Mutating a minibinder against an Aspergillus F-box domain protein

The target is an F-box domain protein from Aspergillus.

Target sequence: MSLMHGAGWMLNTFKVFYGFPDCLGPWFFNHLTSAEEFSFDPQESAPLGDAGQRHAFDISLRKANMPRLRKLSLGNIYLCLELKDFLLRHLDPLESISLHECYSCKDLDGVEGMSWSELFCALADKSPTRLTCFSLHWDDDQEDLPDLDDDMGDPMLVAQVRRKLEIESDAMAFPFGYCDVSEKYGNATHDWDANRAAFVQGDDYRSYQDFMAIVESNATGNH

Starting binder sequence: MKFEINFTVAEEEEKENLKKIIKRFKKVFKIFGKLEIEEEGNSLSVTFEIKNDDHEEELEALLKS

Folding the sequences together gives this model.
């Protein structure tokens, strides 16, 4: 199996590369107080965000304050408290959010990490009134759960996914990105069993629908 | 390792101030790698790539400033 992303962390072991993300706030993000549109992508080779106890990198957004921010695009950021807090602090003025190549690193047995449902619930609880567009994108084959027909997954989870698809006509195999991050260098691979478990549980899709109902209501107004 | 930052600001004066800050960092950043700034209207795009890790003390100094 090939690496999904984080290969730059795996290949770059020098302290400067590990410490450099900490300067993004003081150098750039903390100065963007009048920004109306903001996009940040550390690229797939060097994803940022606390992936749990295994690999923790700051995004450097903790002190950023962009009160005029209307449009946000983030790429290659792990779901974490720093990301959630940044979104919640800016949700009132935001009109559009796009997340691409963002993954949850919550594992099946762990209590650490943030699931997609946890993020969607927090956003929905904030009840944004200006947000009219929220989009998610992954470059690979997330739209199909290709491991449904693959022997490499947990057979109990595969069977549970198949039963749910047979019973629920609108139970889309709607994968929200999950990954497993290496302890030492932060390389990542798809976590298809985490995707399966989340699909079977159903909280990710339900909370996404709840959040998107707010977004779509805002987009159509009260008419 | 390569990073891309894009932003749009409301006013030309604020954009010009940010350009000055970024250009000052570009001079200092040369020892670490490449930093490029592109401008289109009220939008700025900053791309930088870290290629050199020999200057740990200089990086620590920048983090403190």
């Amino acid at each position: 199996m090939s690496l999904m992303h984080g290969a730059g962390w795996m290949l770059n072991t020098f302290k400067v590369f590990y410490g450099f993300p900490d300067c993004l706030g003081p150098w750039f993000f903390n100065h963007l107080t009048s920004a109306e549109e903001f996009s940040f992508d550390p690229q797939e080779s060097a994803p940022l965000g606390d992936a749990g106890q295994r690999h923790a990198f700051d995004i450097s957004l903790r002190k950023a304050n962009m009160p005029r921010l209307r449009k946000l695009s983030l790429g290659n950021i792990y779901l974490c408290l720093e990301l959630k807090d940044f979104l919640l602090r800016h949700l009132d003025p935001l009109e559009s959010i796009s997340l691409h190549e963002c993954y949850s690193c919550k594992d099946l047995d762990g209590v650490e990490g943030m699931s997609w449902s946890e993020l969607f619930c927090a956003l929905a609880d904030k009840s944004p009134t200006r947000l009219t567009c929220f989009s998610l994108h992954w470059d690979d084959d997330q739209e199909d759960l290709p491991d449904l027909d693959d022997d490499m997954g947990d057979p109990m989870l595969v069977a549970q996914v198949r039963r749910k698809l047979e019973i629920e006509s609108d139970a889309m195999a709607f994968p929200f990105g999950y990954c497993d991050v290496s302890e030492k260098y932060g390389n990542a691979t798809h976590d298809w069993d985490a995707n399966r478990a989340a699909f079977v549980q159903g909280d990710d899709y339900r909370s996404y629908q709840d959040f998107m109902a707010i977004v779509e209501s805002n987009a159509t107004g009260n008419h | 390792m390569k990073f891309e930052i894009n932003f749009t600001v409301a006013e030309e004066e604020e954009k010009e101030n940010l350009k000055k800050i970024i250009k000052r960092f570009k001079k200092v950043f040369k020892i670490f790698g490449k930093l490029e700034i592109e401008e289109e209207g009220n939008s700025l795009s900053v791309t930088f790539e870290i290629k050199n890790d020999d200057h740990e003390e200089e990086l620590e100094a920048l983090l403190k400033s």

All structures here, and the effects of all mutations, are computed predictions rather than measurements.

1. Binder N6, in strand 1, shares a backbone hydrogen bond with target S39, and binder L62, in helix 2, rests on target W27. In predicted binding, is N6E+L62Y an improvement or a regression over the starting design? Result: A regression, so the starting design remains the running best. E6 keeps the backbone bond, but Y62 finds no stable partner. Losing the nonpolar contact with target W27 may be the cost, though the two mutations cannot be judged separately.

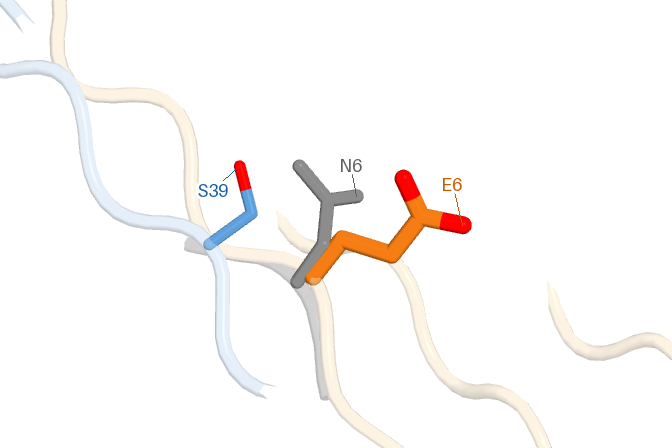
N6E beside target S39, with the old side chain in gray, the new one in orange and the target in blue. Each close-up shows one of several predicted models, with close polar atoms joined by dashes; some don't hold up in repeat predictions, and the text doesn't count them.

2. Binder F48, in strand 3, lies against target F20, L24 and F28, while binder D53, in a loop, touches target F14. Could F48Y+D53P cost the binder some of its modelled grip? Result: No, the predicted grip tightens, and this mutant becomes the running best. Y48 retains only target F20, but P53 reaches both F14 and F17. A nonpolar proline ring plausibly suits these aromatic residues better than a charged aspartate, although either mutation could be responsible.

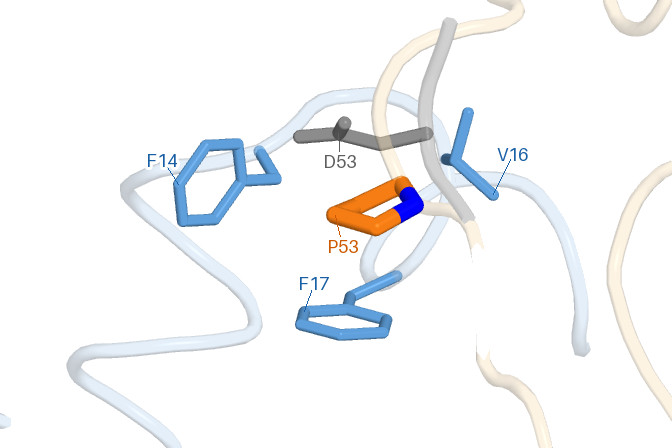
D53P with target F14, V16 and F17.

3. Binder V46, in strand 3, contacts target F28. Does V46F send predicted binding up, send it down or leave it flat? Result: Down, so V46 stays. F46 still meets target F28, but binder I5 loses its own contact with that ring. The larger side chain may crowd a spot that is already well filled.

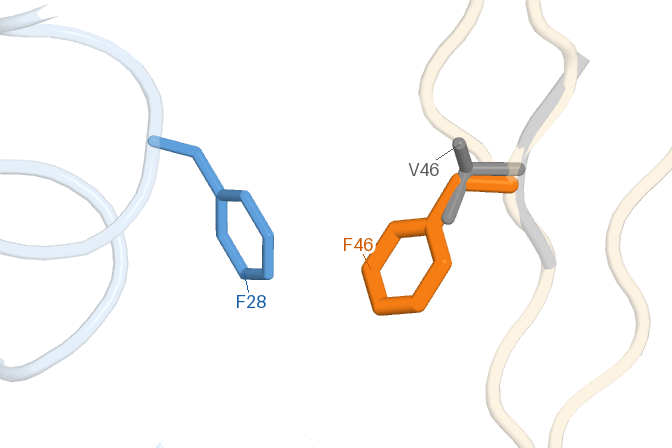
V46F with target F28.

4. Binder E14, in helix 1, touches target S34 and forms a salt bridge with target R68. Binder L59, in helix 2, sits against target V16 and G19. How is E14R+L59D expected to change binding? Result: It severely erodes predicted binding and is discarded. R14 has no lasting target contact, and D59 keeps only target V16. Both changes look unfavorable: one puts a positive charge where target R68 had a negative partner, and the other brings a carboxylate to a nonpolar surface.

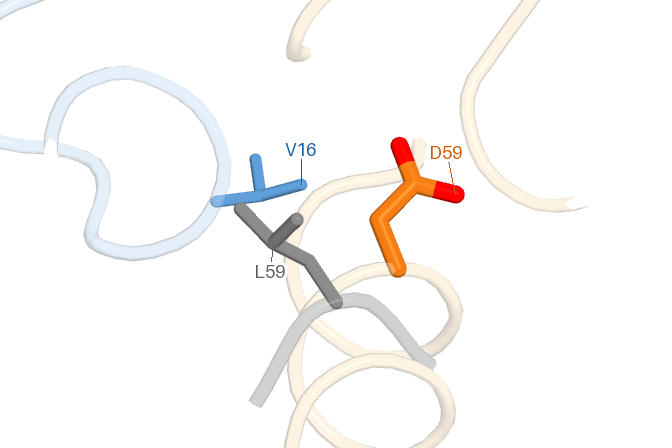
L59D with target V16, the old binder superimposed on the new pose.

5. Binder T8, in strand 1, pairs with the backbone of target E36 and E37 and makes a further hydrogen bond to E37. Binder L63, in helix 2, touches target D22 and C23. Is T8F+L63V a predicted improvement or a regression over the running best? Result: A regression, and neither mutation is kept. V63 touches the same residues, while F8 preserves the backbone pairing but loses the further bond. The missing threonine hydroxyl is one possible cause.

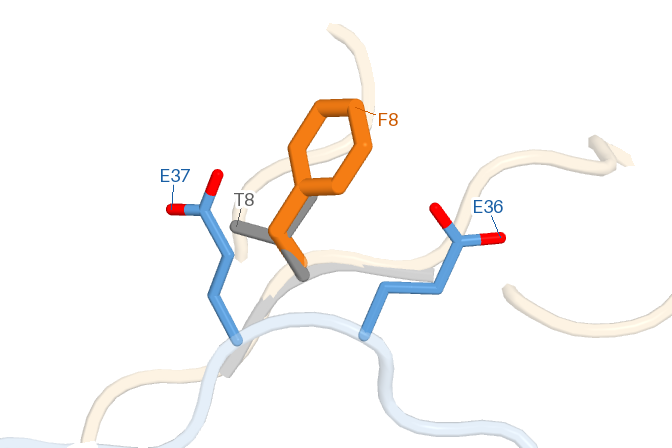
T8F with target E36 and E37.

6. Binder I21, in helix 1, leans on target H31, and binder E60, in helix 2, forms a salt bridge with target K15. Could I21L+E60W weaken the binder's predicted hold? Result: Yes, the modelled hold loosens, and the running best stands. L21 still meets target H31, whereas W60 settles on nothing. The lost charge pair is the more visible explanation, though the change of shape at position 21 may contribute.

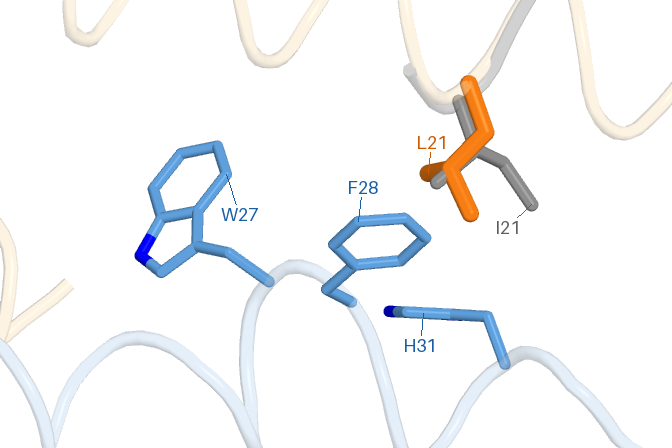
I21L with target W27, F28 and H31.

7. Binder E4, in strand 1, pairs with the backbone of target D41, lies near that residue's negative charge and touches target Q43. Binder I50, in strand 3, contacts target F17 and F20. Up, down or flat: where does E4D+I50L take predicted binding? Result: Up, making this the running best. D4 keeps the backbone pairing and hydrogen bonds to target Q43, while L50 meets the same two rings. The gain may come from the new bond, a better fit of leucine, or both.

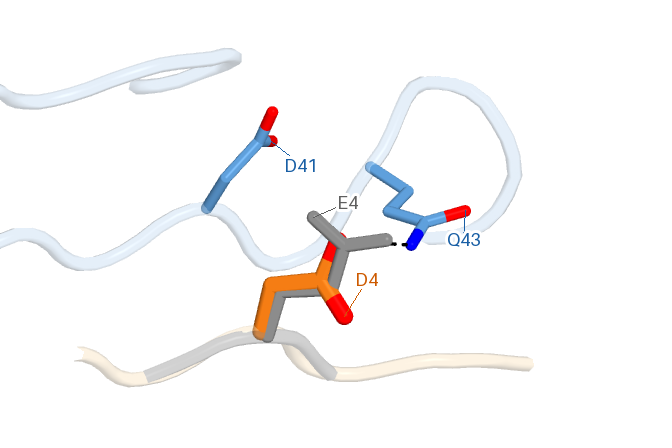
E4D with target D41 and Q43.

8. In strand 1, binder F3 nestles among target F20, L24, F40 and P42, and binder I5 among target F28, F29 and F40. Briefly, what is F3E+I5V expected to do to binding? Result: It sharply reduces predicted binding and is dropped. The binder can no longer be placed reliably on the target, so its new contacts are unknown. Putting a charge into this hydrophobic patch while shortening a neighboring side chain probably undermines the core of the interface.

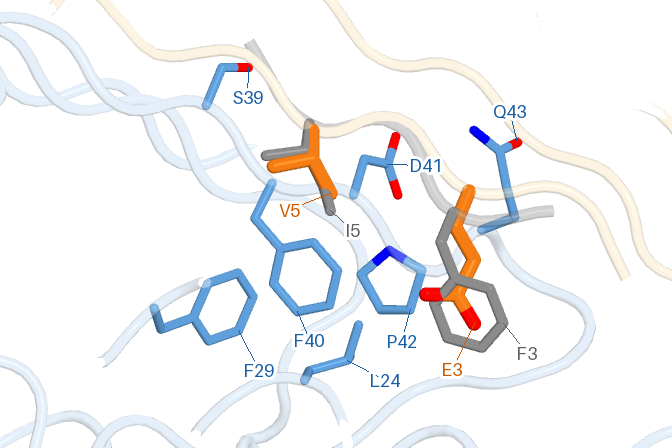
F3E+I5V with target L24, F29, S39, F40, D41, P42 and Q43.

9. Binder L18, in helix 1, touches target L32, and binder Y48, in strand 3, touches target F20. Is L18M+Y48I expected to improve on the running best or fall behind it? Result: It falls behind in predicted binding and is set aside. Both old contacts survive, with M18 adding target F28 and H31 and I48 adding target F28. However, binder F7 loses target F28 and F38, and binder E14 loses its salt bridge, so the new contacts may displace more useful ones.

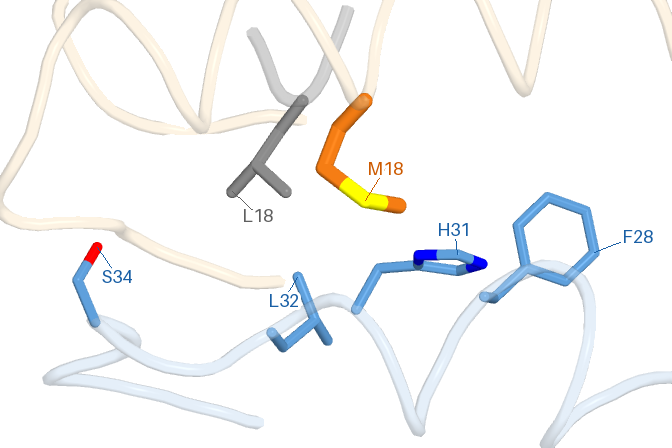
L18M with target F28, H31, L32 and S34.

10. Binder I21 rests on target H31, and binder E56, in helix 2, lies against target K15. Could I21V+E56M cost the binder some of its computed grip? Result: Yes, the predicted grip loosens greatly, and the mutant is not kept. V21 holds on to target H31, while M56 leaves K15 for target F14, V16 and F17. Those nonpolar contacts apparently do not make up for removing an acidic neighbor of the lysine, shrinking residue 21, or both.

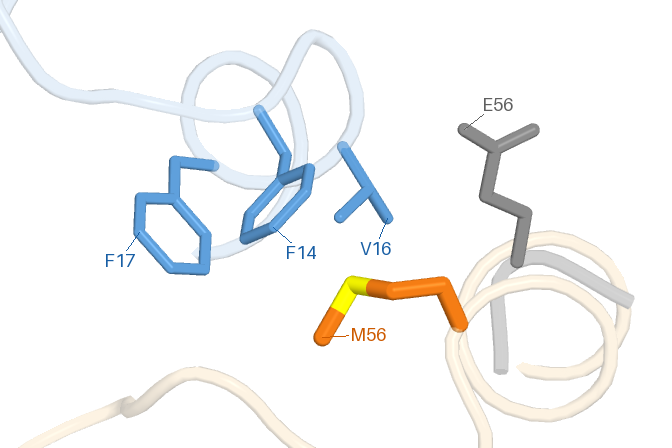
E56M with target F14, V16 and F17, the old binder superimposed on the new pose.

11. Binder F7, in strand 1, spans target F28, L32 and F38, and binder E60 pairs with the charge of target K15. Is predicted binding up, down or flat with F7L+E60A? Result: Far down, leaving the running best unchanged. L7 reaches only target F28, and A60 merely grazes target V16. Thinner hydrophobic contact and the loss of the salt bridge could each contribute.

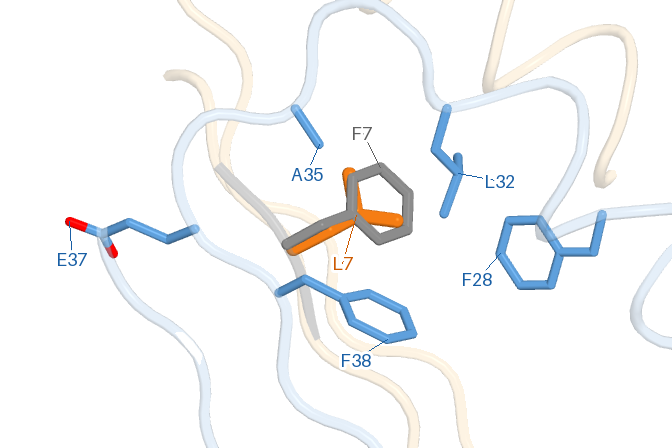
F7L with target F28, L32, A35, E37 and F38.

12. Binder F32, in helix 1, sits against target V16. How is F32Y expected to alter binding? Result: It greatly weakens predicted binding, so F32 stays. Y32 makes no consistent target contact, and binder F7, F25 and L59 lose touch with target F28, L24 and G19, respectively. The only chemical difference is a hydroxyl, which suggests that this nonpolar site lacks either room or a hydrogen-bond partner for it.

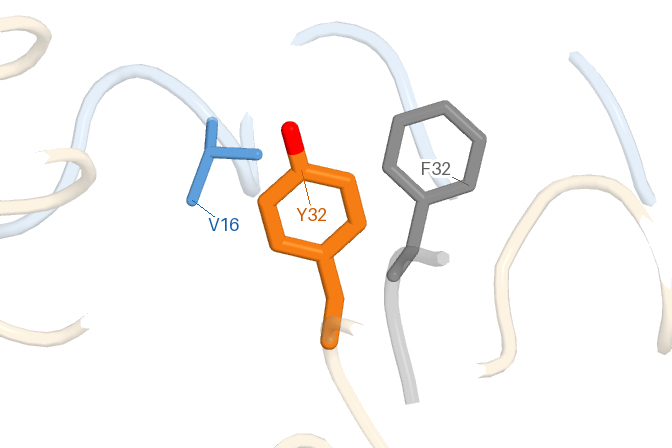
F32Y with target V16.

13. Binder F7 contacts target F28, L32 and F38, while binder E56 contacts target K15. In predicted binding, is F7I+E56R an improvement or a regression? Result: Neither; it performs about on par and is not adopted. I7 keeps target F28 and L32 and trades F38 for A35, while R56 moves to target F14. Unless the two effects cancel, neither a ring at position 7 nor an acid at 56 is essential. Unlike L7, I7 still reaches target L32, which may matter.

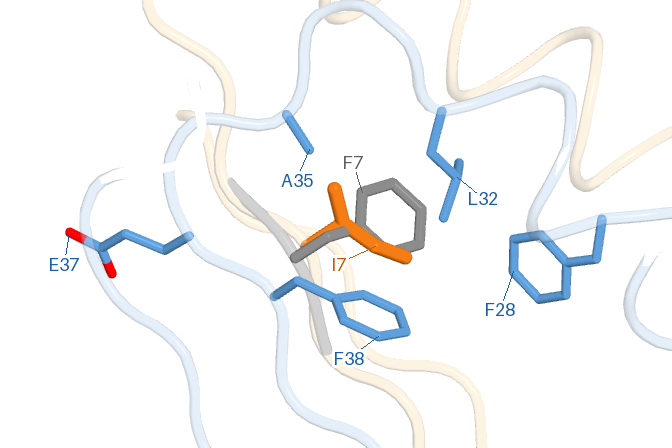
F7I with target F28, L32, A35, E37 and F38.

14. Binder T8 hydrogen bonds to target E37 in addition to its backbone pairing, and binder L50 lies against target F17 and F20. Might T8K+L50V loosen the binder's predicted grip? Result: Yes, the computed grip is much weaker, and both mutations are dropped. K8 keeps the backbone pairing but loses the additional bond, forming no salt bridge despite its acidic neighbors. V50 touches both rings, though perhaps less snugly. Either change could explain the decline.

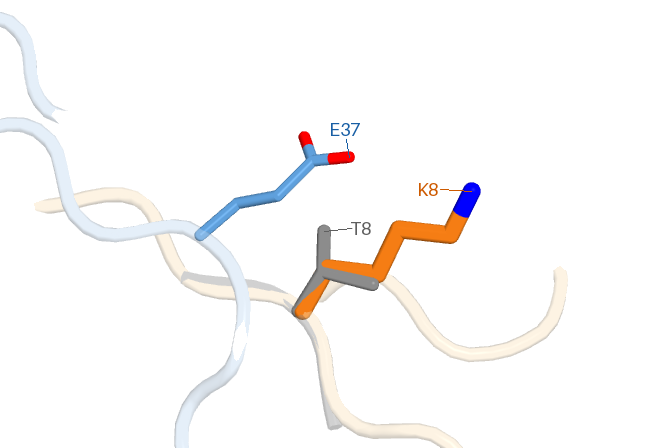
T8K with target E37.

15. Binder L59 covers target V16 and G19. Up, down or flat: how does L59S affect predicted binding? Result: Steeply down, so L59 stays. S59 touches only target V16, and farther along helix 2, binder L62 lets go of target W27. As with aspartate here, a small polar side chain seems a poor substitute for leucine, whose nonpolar bulk may seat the helix.

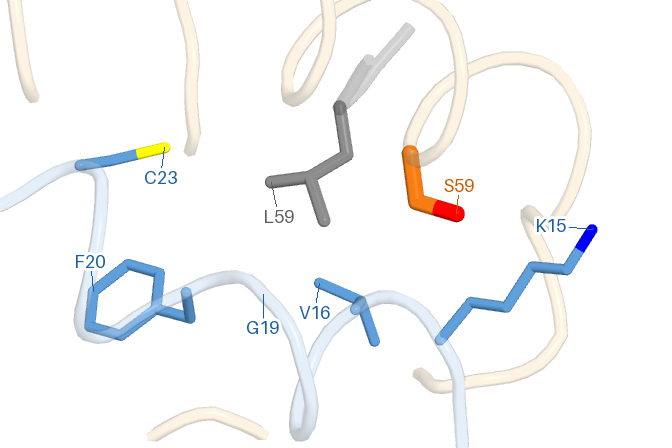
L59S with target K15, V16, G19, F20 and C23.

16. Binder L63, in helix 2, lies against target D22 and C23. Put briefly, how is L63K expected to change binding? Result: It boosts predicted binding, and the mutant becomes the running best. K63 keeps both contacts, adds target G19 and forms a salt bridge with target D22. Lysine probably suits this site because its hydrocarbon stem can stand in for leucine while its positive tip complements the aspartate.

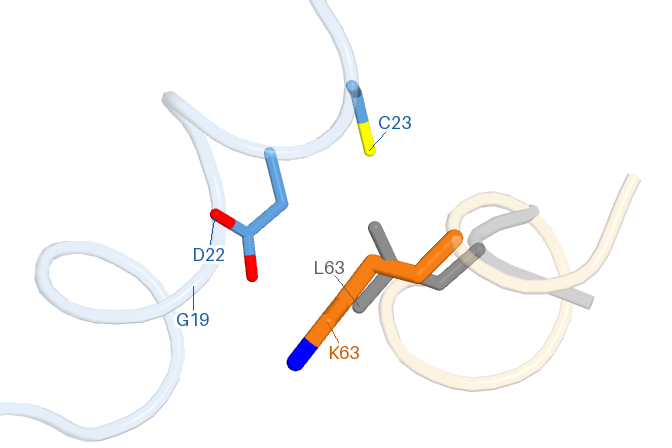
L63K with target G19, D22 and C23.

17. Binder A10, in the loop after strand 1, only brushes target E36 and R68. Is A10K a predicted step forward or back from the running best? Result: Neither; it comes out about level, and A10 is retained. K10 lies against target E36 without forming a salt bridge. Any attraction to that glutamate may be offset by the positive charge of target R68 nearby.

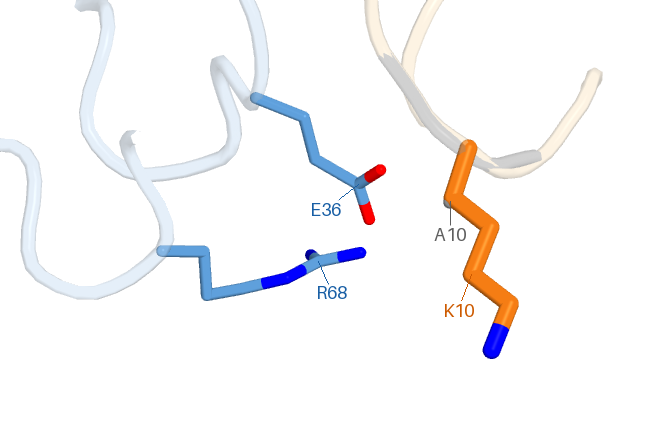
A10K with target E36 and R68.

18. Binder I5 fits among target F28, F29 and F40, and binder N6 both touches target S39 and pairs with its backbone. Could I5L+N6S cost the binder some of its modelled hold? Result: Yes, the predicted hold slackens greatly, and the running best stands. L5 keeps its neighbors and adds target F38, while S6 retains only the backbone bond. These contacts do not readily explain so large a drop, though leucine's lower preference for strands may play a part.

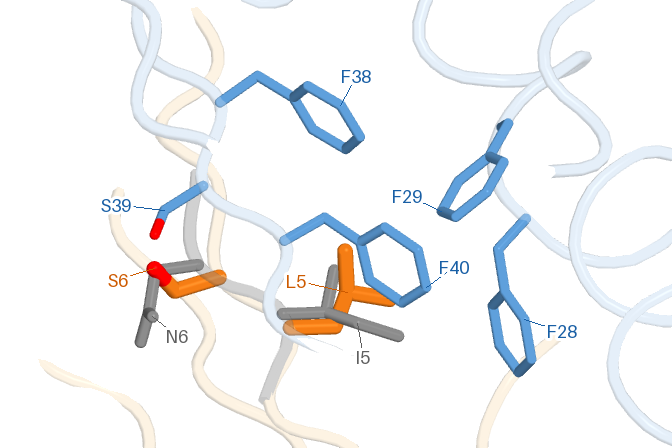
I5L+N6S with target F28, F29, F38, S39 and F40.

The overall best is mutant 16, which carries E4D+F48Y+I50L+D53P+L63K. It is predicted to bind far better than the starting design, and its interface is modelled with confidence.

Final binder sequence: MKFDINFTVAEEEEKENLKKIIKRFKKVFKIFGKLEIEEEGNSLSVTYELKNPDHEEELEALKKS

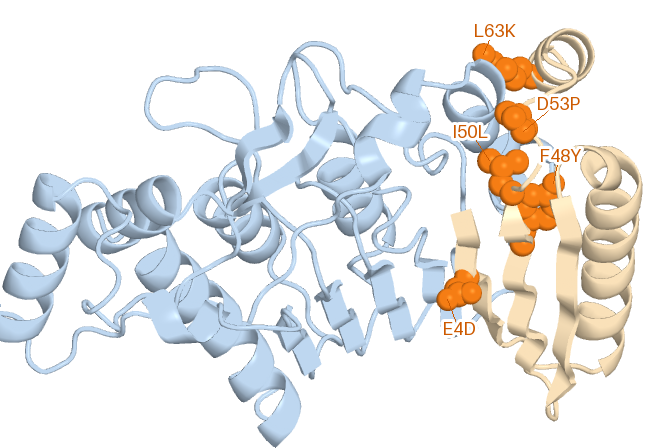
The whole final complex, with the target in pale blue, the binder in pale orange and the side chains that differ from the start as orange spheres.

The predictions favor a binder whose first strand pairs, through the backbone of positions 4, 6 and 8, with target D41, S39, E37 and E36. Alternating with those positions, hydrophobic binder F3, I5 and F7 meet a patch that includes target F20, F28, L32 and F40, and isoleucine appears tolerable at 7. Binder D4 and T8 add hydrogen bonds to target Q43 and E37.

Around target F14, V16, F17 and F20, the predictions favor nonpolar side chains. Single mutations support binder F32 and L59, whereas L50 and P53, like D4 and the aromatic Y48, are tested only as members of pairs. In helix 2, complementary charge is favored, most clearly lysine at binder position 63 opposite target D22. Glutamate at 60, near target K15, also looks worth keeping, although its salt bridge is absent from the final model.

The predictions argue against polar or charged groups at binder positions 32 and 59, and probably 3, and against a bulky ring at 46. They also caution against assuming that a similar side chain is a safe substitute, or that touching more of the target improves predicted binding.